# Minibinder mutations against an ABM domain-containing protein

The target is an ABM domain-containing protein from Betaproteobacteria, and the sequence may cover just one domain. Its binding site combines a helical, partly acidic surface with neighbouring strands.

Target sequence: MLIRIWKVALAAGQGAALEHFAHTISLPMFRRHTGCLGVFFNRDEQTCVTVTLWRSEADIAAMEATDDYQSVVAQIEQSGILGDDHHTELYTVYGGFVSPALSPQLTQE

Starting minibinder, 69 residues: SLSEAETRAMAAELLAFMERLLRELPEEYRDVIRVLMEAVRPDPASERKVRYIRRLVDRHLRRVRRRQQ

Modelled complex:
Amino acid sequence: MLIRIWKVALAAGQGAALEHFAHTISLPMFRRHTGCLGVFFNRDEQTCVTVTLWRSEADIAAMEATDDYQSVVAQIEQSGILGDDHHTELYTVYGGFVSPALSPQLTQE
Amino acid sequence: SLSEAETRAMAAELLAFMERLLRELPEEYRDVIRVLMEAVRPDPASERKVRYIRRLVDRHLRRVRRRQQ
Repeated sequence: MLIRIWKVALAAGQGAALEHFAHTISLPMFRRHTGCLGVFFNRDEQTCVTVTLWRSEADIAAMEATDDYQSVVAQIEQSGILGDDHHTELYTVYGGFVSPALSPQLTQE
Repeated sequence: SLSEAETRAMAAELLAFMERLLRELPEEYRDVIRVLMEAVRPDPASERKVRYIRRLVDRHLRRVRRRQQ
């Protein structure tokens, strides 16, 4: 089980556009990949951070190798929402806890 | 940018490299390589896609090296 962290600069004033893109394009994309166990969209005024939880590294590679993923990346890169360069980091999970209360909080849209 | 023939040659070299990795890597690290081999289709892939898949292979190898230290 792995955590994938995607991090990039947010272009000035683009927070609302980022949130809209995340809800309407990124979230449906992650939901199409069965190896994806969870998605958390985060930002401040200057930085976009997307945290995803994955069943395996092979499931991450499978998602990243698809035209589905690559088209979403191309769309956001062309949108003017982001600044320069993005980083992806992978971390192996050695343990933790998820409260049963988490799912209702994320699915209330 | 590369010609169609040059792109096919680059894709073939990448596939040959991944075939060697399947023989040399411990079993627990082979599934990522199998997935990325399937993504590099025998039909001409774009230069952009072949270079992108190579970057994913390289990222995986860096993770393998760290885990073996």

Binder helix 2 lies against target E57, A58, A61 and A62, while helix 3 runs past target E64, A65, D67 and Q70 and reaches L90 and T92 in a strand. All structures and binding outcomes here are predictions, with no affinity measurements behind them. Each variant is built from, and compared with, the working design, meaning the best so far. Mutated residues always belong to the binder.

## S46→N, L56→I, R65→K

L56, in helix 3, rests against target E64. Loop residue S46 and helix 3 residue R65 have no lasting target contact.

Predicted binding is improved, and this becomes the working design. I56 still meets E64, N46 grazes target D67, and K65 stays free. Binder R48 gains a salt bridge to target E77 and contact with A74, which may outweigh Y52 losing its hydrogen bond to the E64 backbone and binder D43 approaching the like-charged D67. No single mutation can be credited.

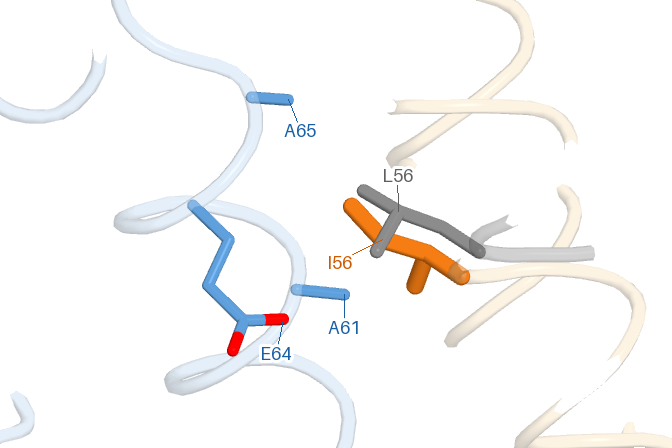
L56→I beside target A61, E64 and A65, with the old side chain gray, the new one orange and target residues blue. Each close-up shows one of several predicted models, with close polar atoms joined by dashes; the description keeps to bonds found in a majority of the models.

## I56→L, R59→E, K65→R

I56 and K65 revert to their starting residues. I56 touches target E64, and K65 nothing. R59, in helix 3, forms a salt bridge with E64 and leans on target L90, though it lies near the positive target R4.

Predicted binding is greatly reduced, and no reliable pose emerges. Glutamate probably turns attraction to E64 into repulsion, but the reversions may contribute.

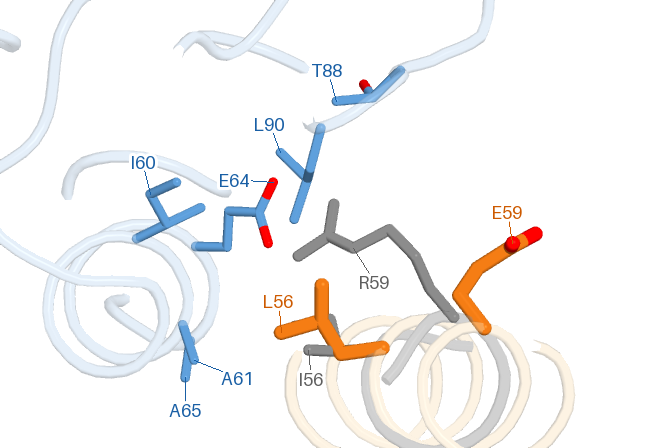
R59→E and I56→L overlaid on the earlier design's pose, near target A61, E64 and L90.

## F17→Y, E38→A, K49→N

K49, in helix 3, forms a salt bridge with target D67. F17 in helix 1 and E38 in helix 2 make no steady contact.

The variant has improved predicted binding and is carried forward. N49 hydrogen-bonds to target Q70. Binder R48 leaves E77 and A74 to take over the D67 bridge and lie against Q70, I56 adds target A61, and D43 no longer crowds D67. This rearrangement plausibly helps, although Y17 and A38, still without contacts, could also matter.

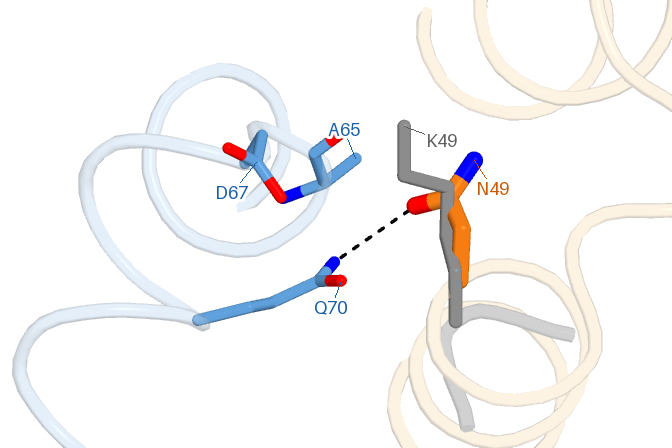
K49→N with target A65, D67 and Q70.

## R48→K, N49→I, R63→Y

All three sit in helix 3. R48 engages target D67 and Q70, and N49 bonds to Q70. R63 bridges to target E57, rests on L90, and hydrogen-bonds to T92 and the L90 backbone.

Predicted binding is sharply reduced, with the binder's placement uncertain. Tyrosine lacks arginine's charge and isoleucine lacks asparagine's amide, so polar links probably weaken at both ends of the site.

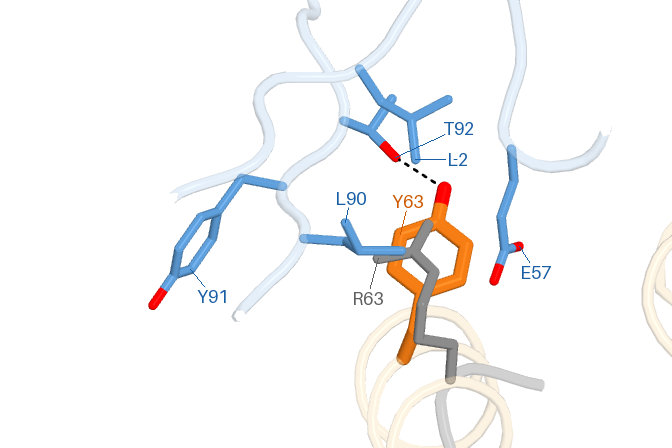
R63→Y with target E57, L90 and T92.

## R48→S, I53→L, R59→F

R48 pairs with target D67 and R59 with E64, while I53, also in helix 3, covers target A65.

The result is much reduced predicted binding. L53 keeps A65 and F59 lies on target T88 and L90, but S48 loses touch with the target and both salt bridges vanish. Binder Y52 also loses target Y69, and I56 loses A61. New hydrogen bonds from Y52 and H60 to E64 apparently cannot compensate.

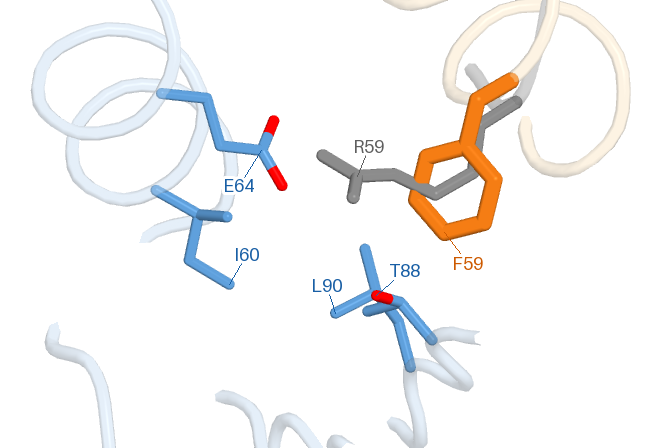
R59→F with target E64, T88 and L90.

## V35→W, I56→S, R63→K

V35, in helix 2, sits on target A61 and A62, and I56 on A61 and E64. R63 links target E57 to L90 and T92.

Predicted binding is strongly reduced, leaving no trustworthy pose. Tryptophan may crowd the alanines, and serine offers little nonpolar surface. Lysine keeps the charge but cannot spread hydrogen bonds as arginine does.

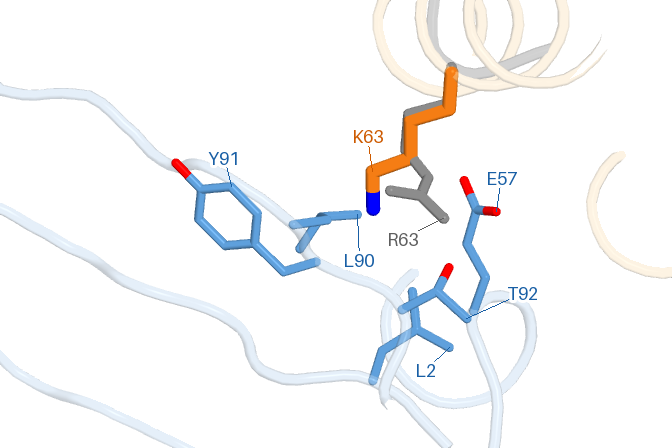
R63→K overlaid on the earlier design's pose, near target E57, L90 and T92.

## R48→T, Y52→F, R59→F

R48 and R59 pair with target D67 and E64. Between them in helix 3, Y52 lies against target Y69 and Q70.

Here predicted binding is heavily reduced, and the complex is poorly defined. Losing both positive charges is a likely cause, so the value of the tyrosine hydroxyl remains unclear.

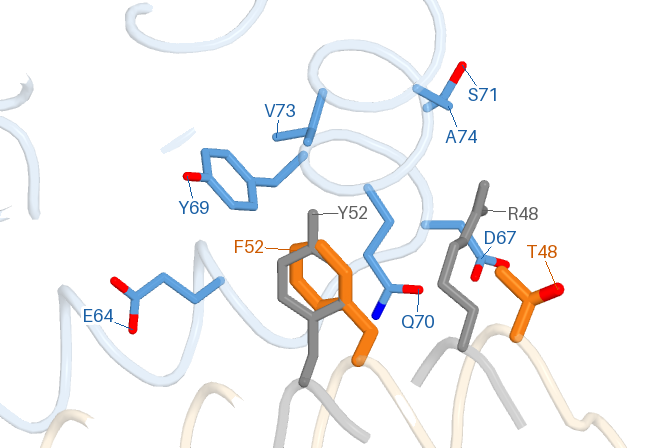
Y52→F and R48→T with target D67, Y69 and Q70.

## V32→E, Y52→T, R63→L

V32, in helix 2, touches target E57 and A58. Y52 covers target Y69 and Q70, and R63 bonds to E57, L90 and T92.

Predicted binding is severely reduced, without a dependable pose. The variant puts a negative charge beside E57 while removing its positive partner, and threonine is probably too small to replace the ring.

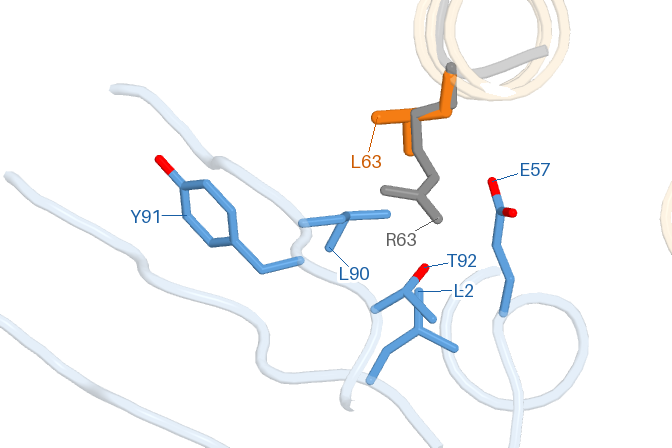
R63→L overlaid on the earlier design's pose, near target E57, L90 and T92.

## L21→A, H60→Y, K65→R

H60, in helix 3, touches and hydrogen-bonds to target E57. L21, in helix 1, and K65 stay off the target.

These mutations leave predicted binding greatly reduced. Y60 still touches E57 but loses the hydrogen bond. Binder R67 gains a bridge to E57, yet R48, I56 and R59 lose their hold on target Q70, A61 and L90 respectively. The larger ring may shift helix 3, or A21, still without contacts, may loosen the binder's fold.

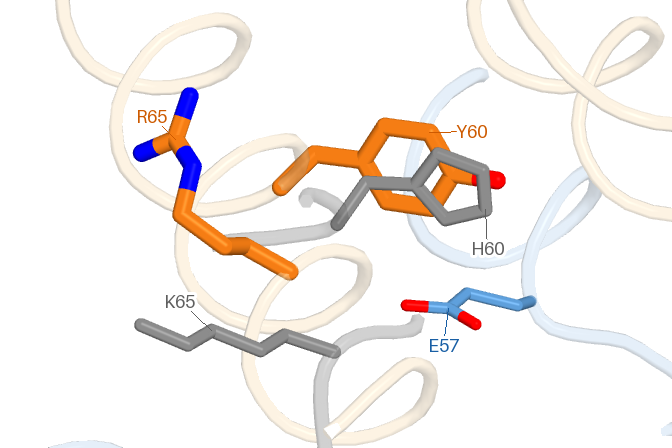
H60→Y and K65→R with target E57.

## Y52→E, I53→P, R59→E

Y52 meets target Y69 and Q70, I53 meets A65, and R59 bridges to E64.

Predicted binding is reduced by a wide margin, and no convincing pose is found. Proline likely disrupts helix 3, while the glutamates face an already acidic surface.

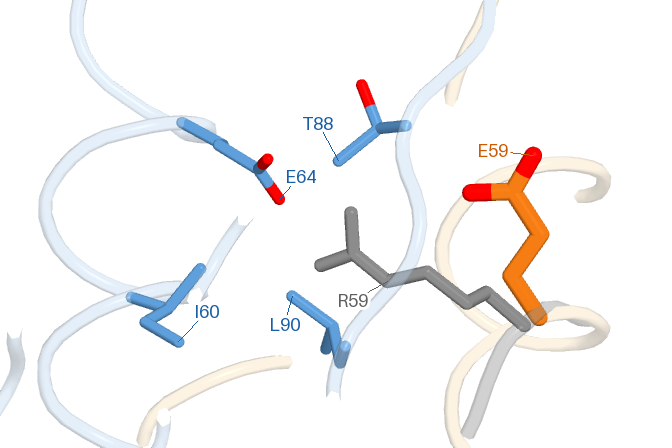
R59→E overlaid on the earlier design's pose, near target E64, T88 and L90.

## N49→F, R59→I, R63→I

N49 bonds to target Q70. R59 and R63 pair with target E64 and E57, and both touch L90.

The change brings steeply reduced predicted binding and an unresolved placement. Nonpolar side chains could suit L90, but they cannot supply the salt bridges and hydrogen bonds, which probably matter more.

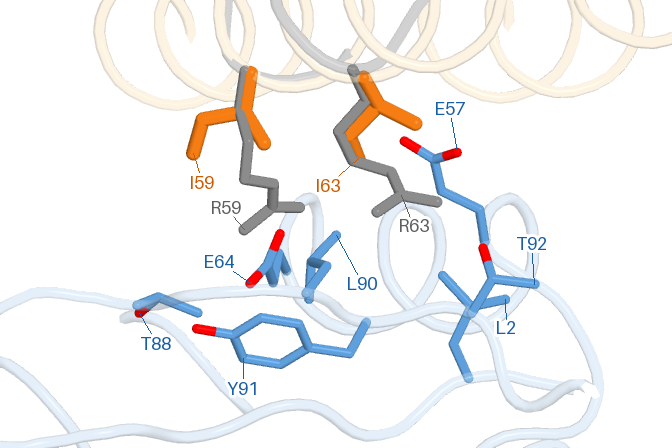
R63→I and R59→I overlaid on the earlier design's pose, near target E57, E64 and L90.

## N49→R, R51→K, I56→L

N49 bonds to target Q70, and I56 sits on A61 and E64. R51, in helix 3, has no regular target partner.

Predicted binding is far reduced, with no reliable pose. The contacts do not explain so large an effect, since the starting design docks with leucine at 56 and a positive residue at 49.

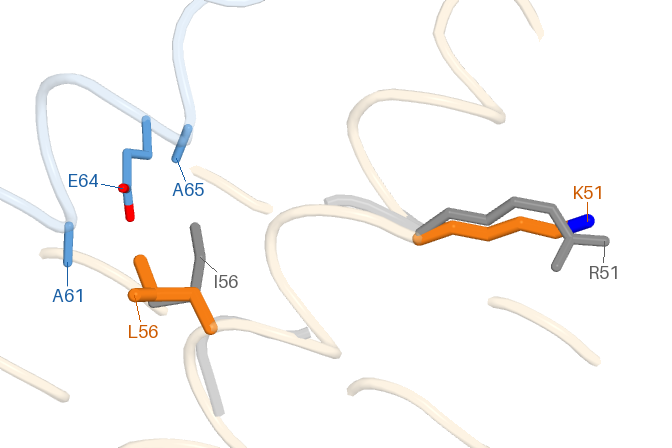
I56→L and R51→K overlaid on the earlier design's pose, near target A61, E64 and A65.

## A39→L, R48→W, R67→Q

A39, in helix 2, just brushes target A65. R48 engages target D67 and Q70, and R67, late in helix 3, hydrogen-bonds to target T92.

Predicted binding is drastically reduced, and the docking is uncertain. Tryptophan cannot form the D67 salt bridge, and leucine may be too bulky beside A65.

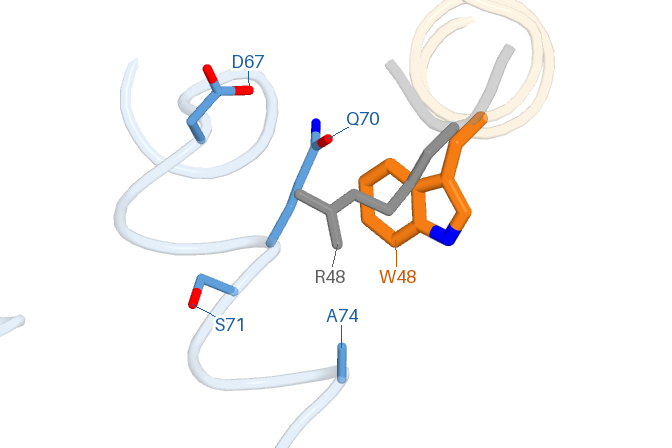
R48→W with target D67, Q70 and A74.

## A5→P, Y29→D, R30→K

A5 lies early in helix 1, and Y29 and R30 in helix 2. None holds a contact with the target.

Predicted binding is improved, making this the working design. The new residues also stay off the target. Binder R67 loses its bond to target T92, and R63 stops packing against E57 but keeps the salt bridge. The contacts do not explain the gain, which might arise within the binder's own fold.

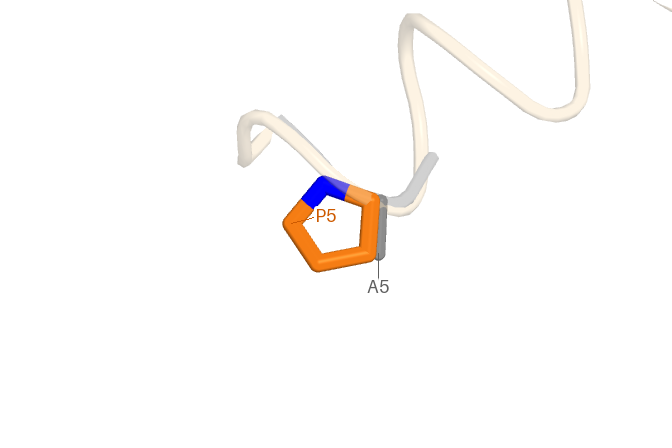
A5→P, with no target residue close enough to be drawn.

## A39→V, Y52→H, I56→A

A39 grazes target A65, Y52 lies on Y69 and Q70, and I56 on A61 and E64.

This variant shows much reduced predicted binding and no credible pose. Shrinking both 52 and 56 probably removes packing from the middle of the interface.

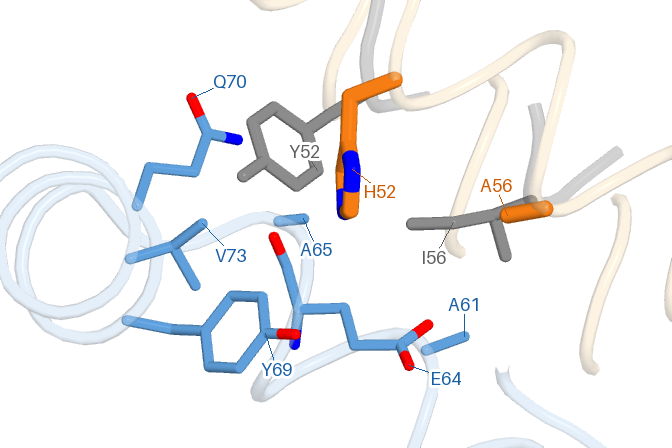
Y52→H and I56→A overlaid on the earlier design's pose, near target A61, E64, Y69 and Q70.

## V35→I, L36→V, R48→N

In helix 2, V35 covers target A61 and A62, and L36 covers A61. R48 engages target D67 and Q70.

Predicted binding is reduced. I35 shifts to target A58 and A62, V36 hardly reaches A61, and N48 only skims Q70. Thinner coverage of A61 and the missing D67 bridge may both contribute.

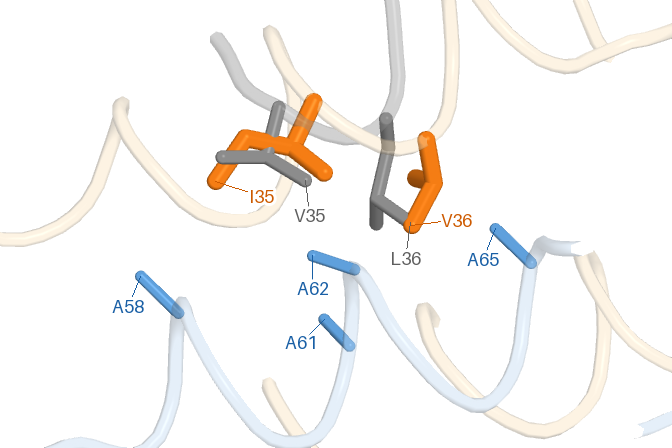
V35→I and L36→V with target A58, A61 and A62.

## The resulting design

The best design carries S46→N, L56→I and R65→K, then F17→Y, E38→A and K49→N, then A5→P, Y29→D and R30→K. Its predicted binding is greatly improved over the start, and its interface is modelled with confidence.

Final sequence: SLSEPETRAMAAELLAYMERLLRELPEEDKDVIRVLMAAVRPDPANERNVRYIRRIVDRHLRRVKRRQQ

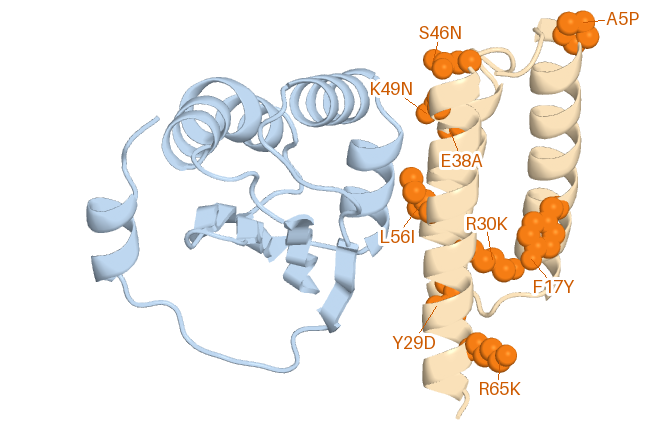
The final complex, with the target pale blue, the binder pale orange and side chains that differ from the start as orange spheres.

## What the target wants

The predictions favor arginines along binder helix 3: R48 for target D67, R59 for E64, and R63 for E57 and the strand at L90 and T92. Every variant replacing one of them has reduced predicted binding, although mutations always come in threes, so individual contributions are inferred.

They also favor medium-sized nonpolar side chains at binder V32, V35, L36, I53 and I56, over target A58, A61, A62 and A65. Binder Y52 supplies a ring against target Y69 and Q70, while N49 and H60 provide hydrogen bonds to Q70 and E57.

The predictions argue against acidic residues facing target E57 or E64, nonpolar substitutes for the arginines, proline within helix 3, and large size changes over the alanine patch.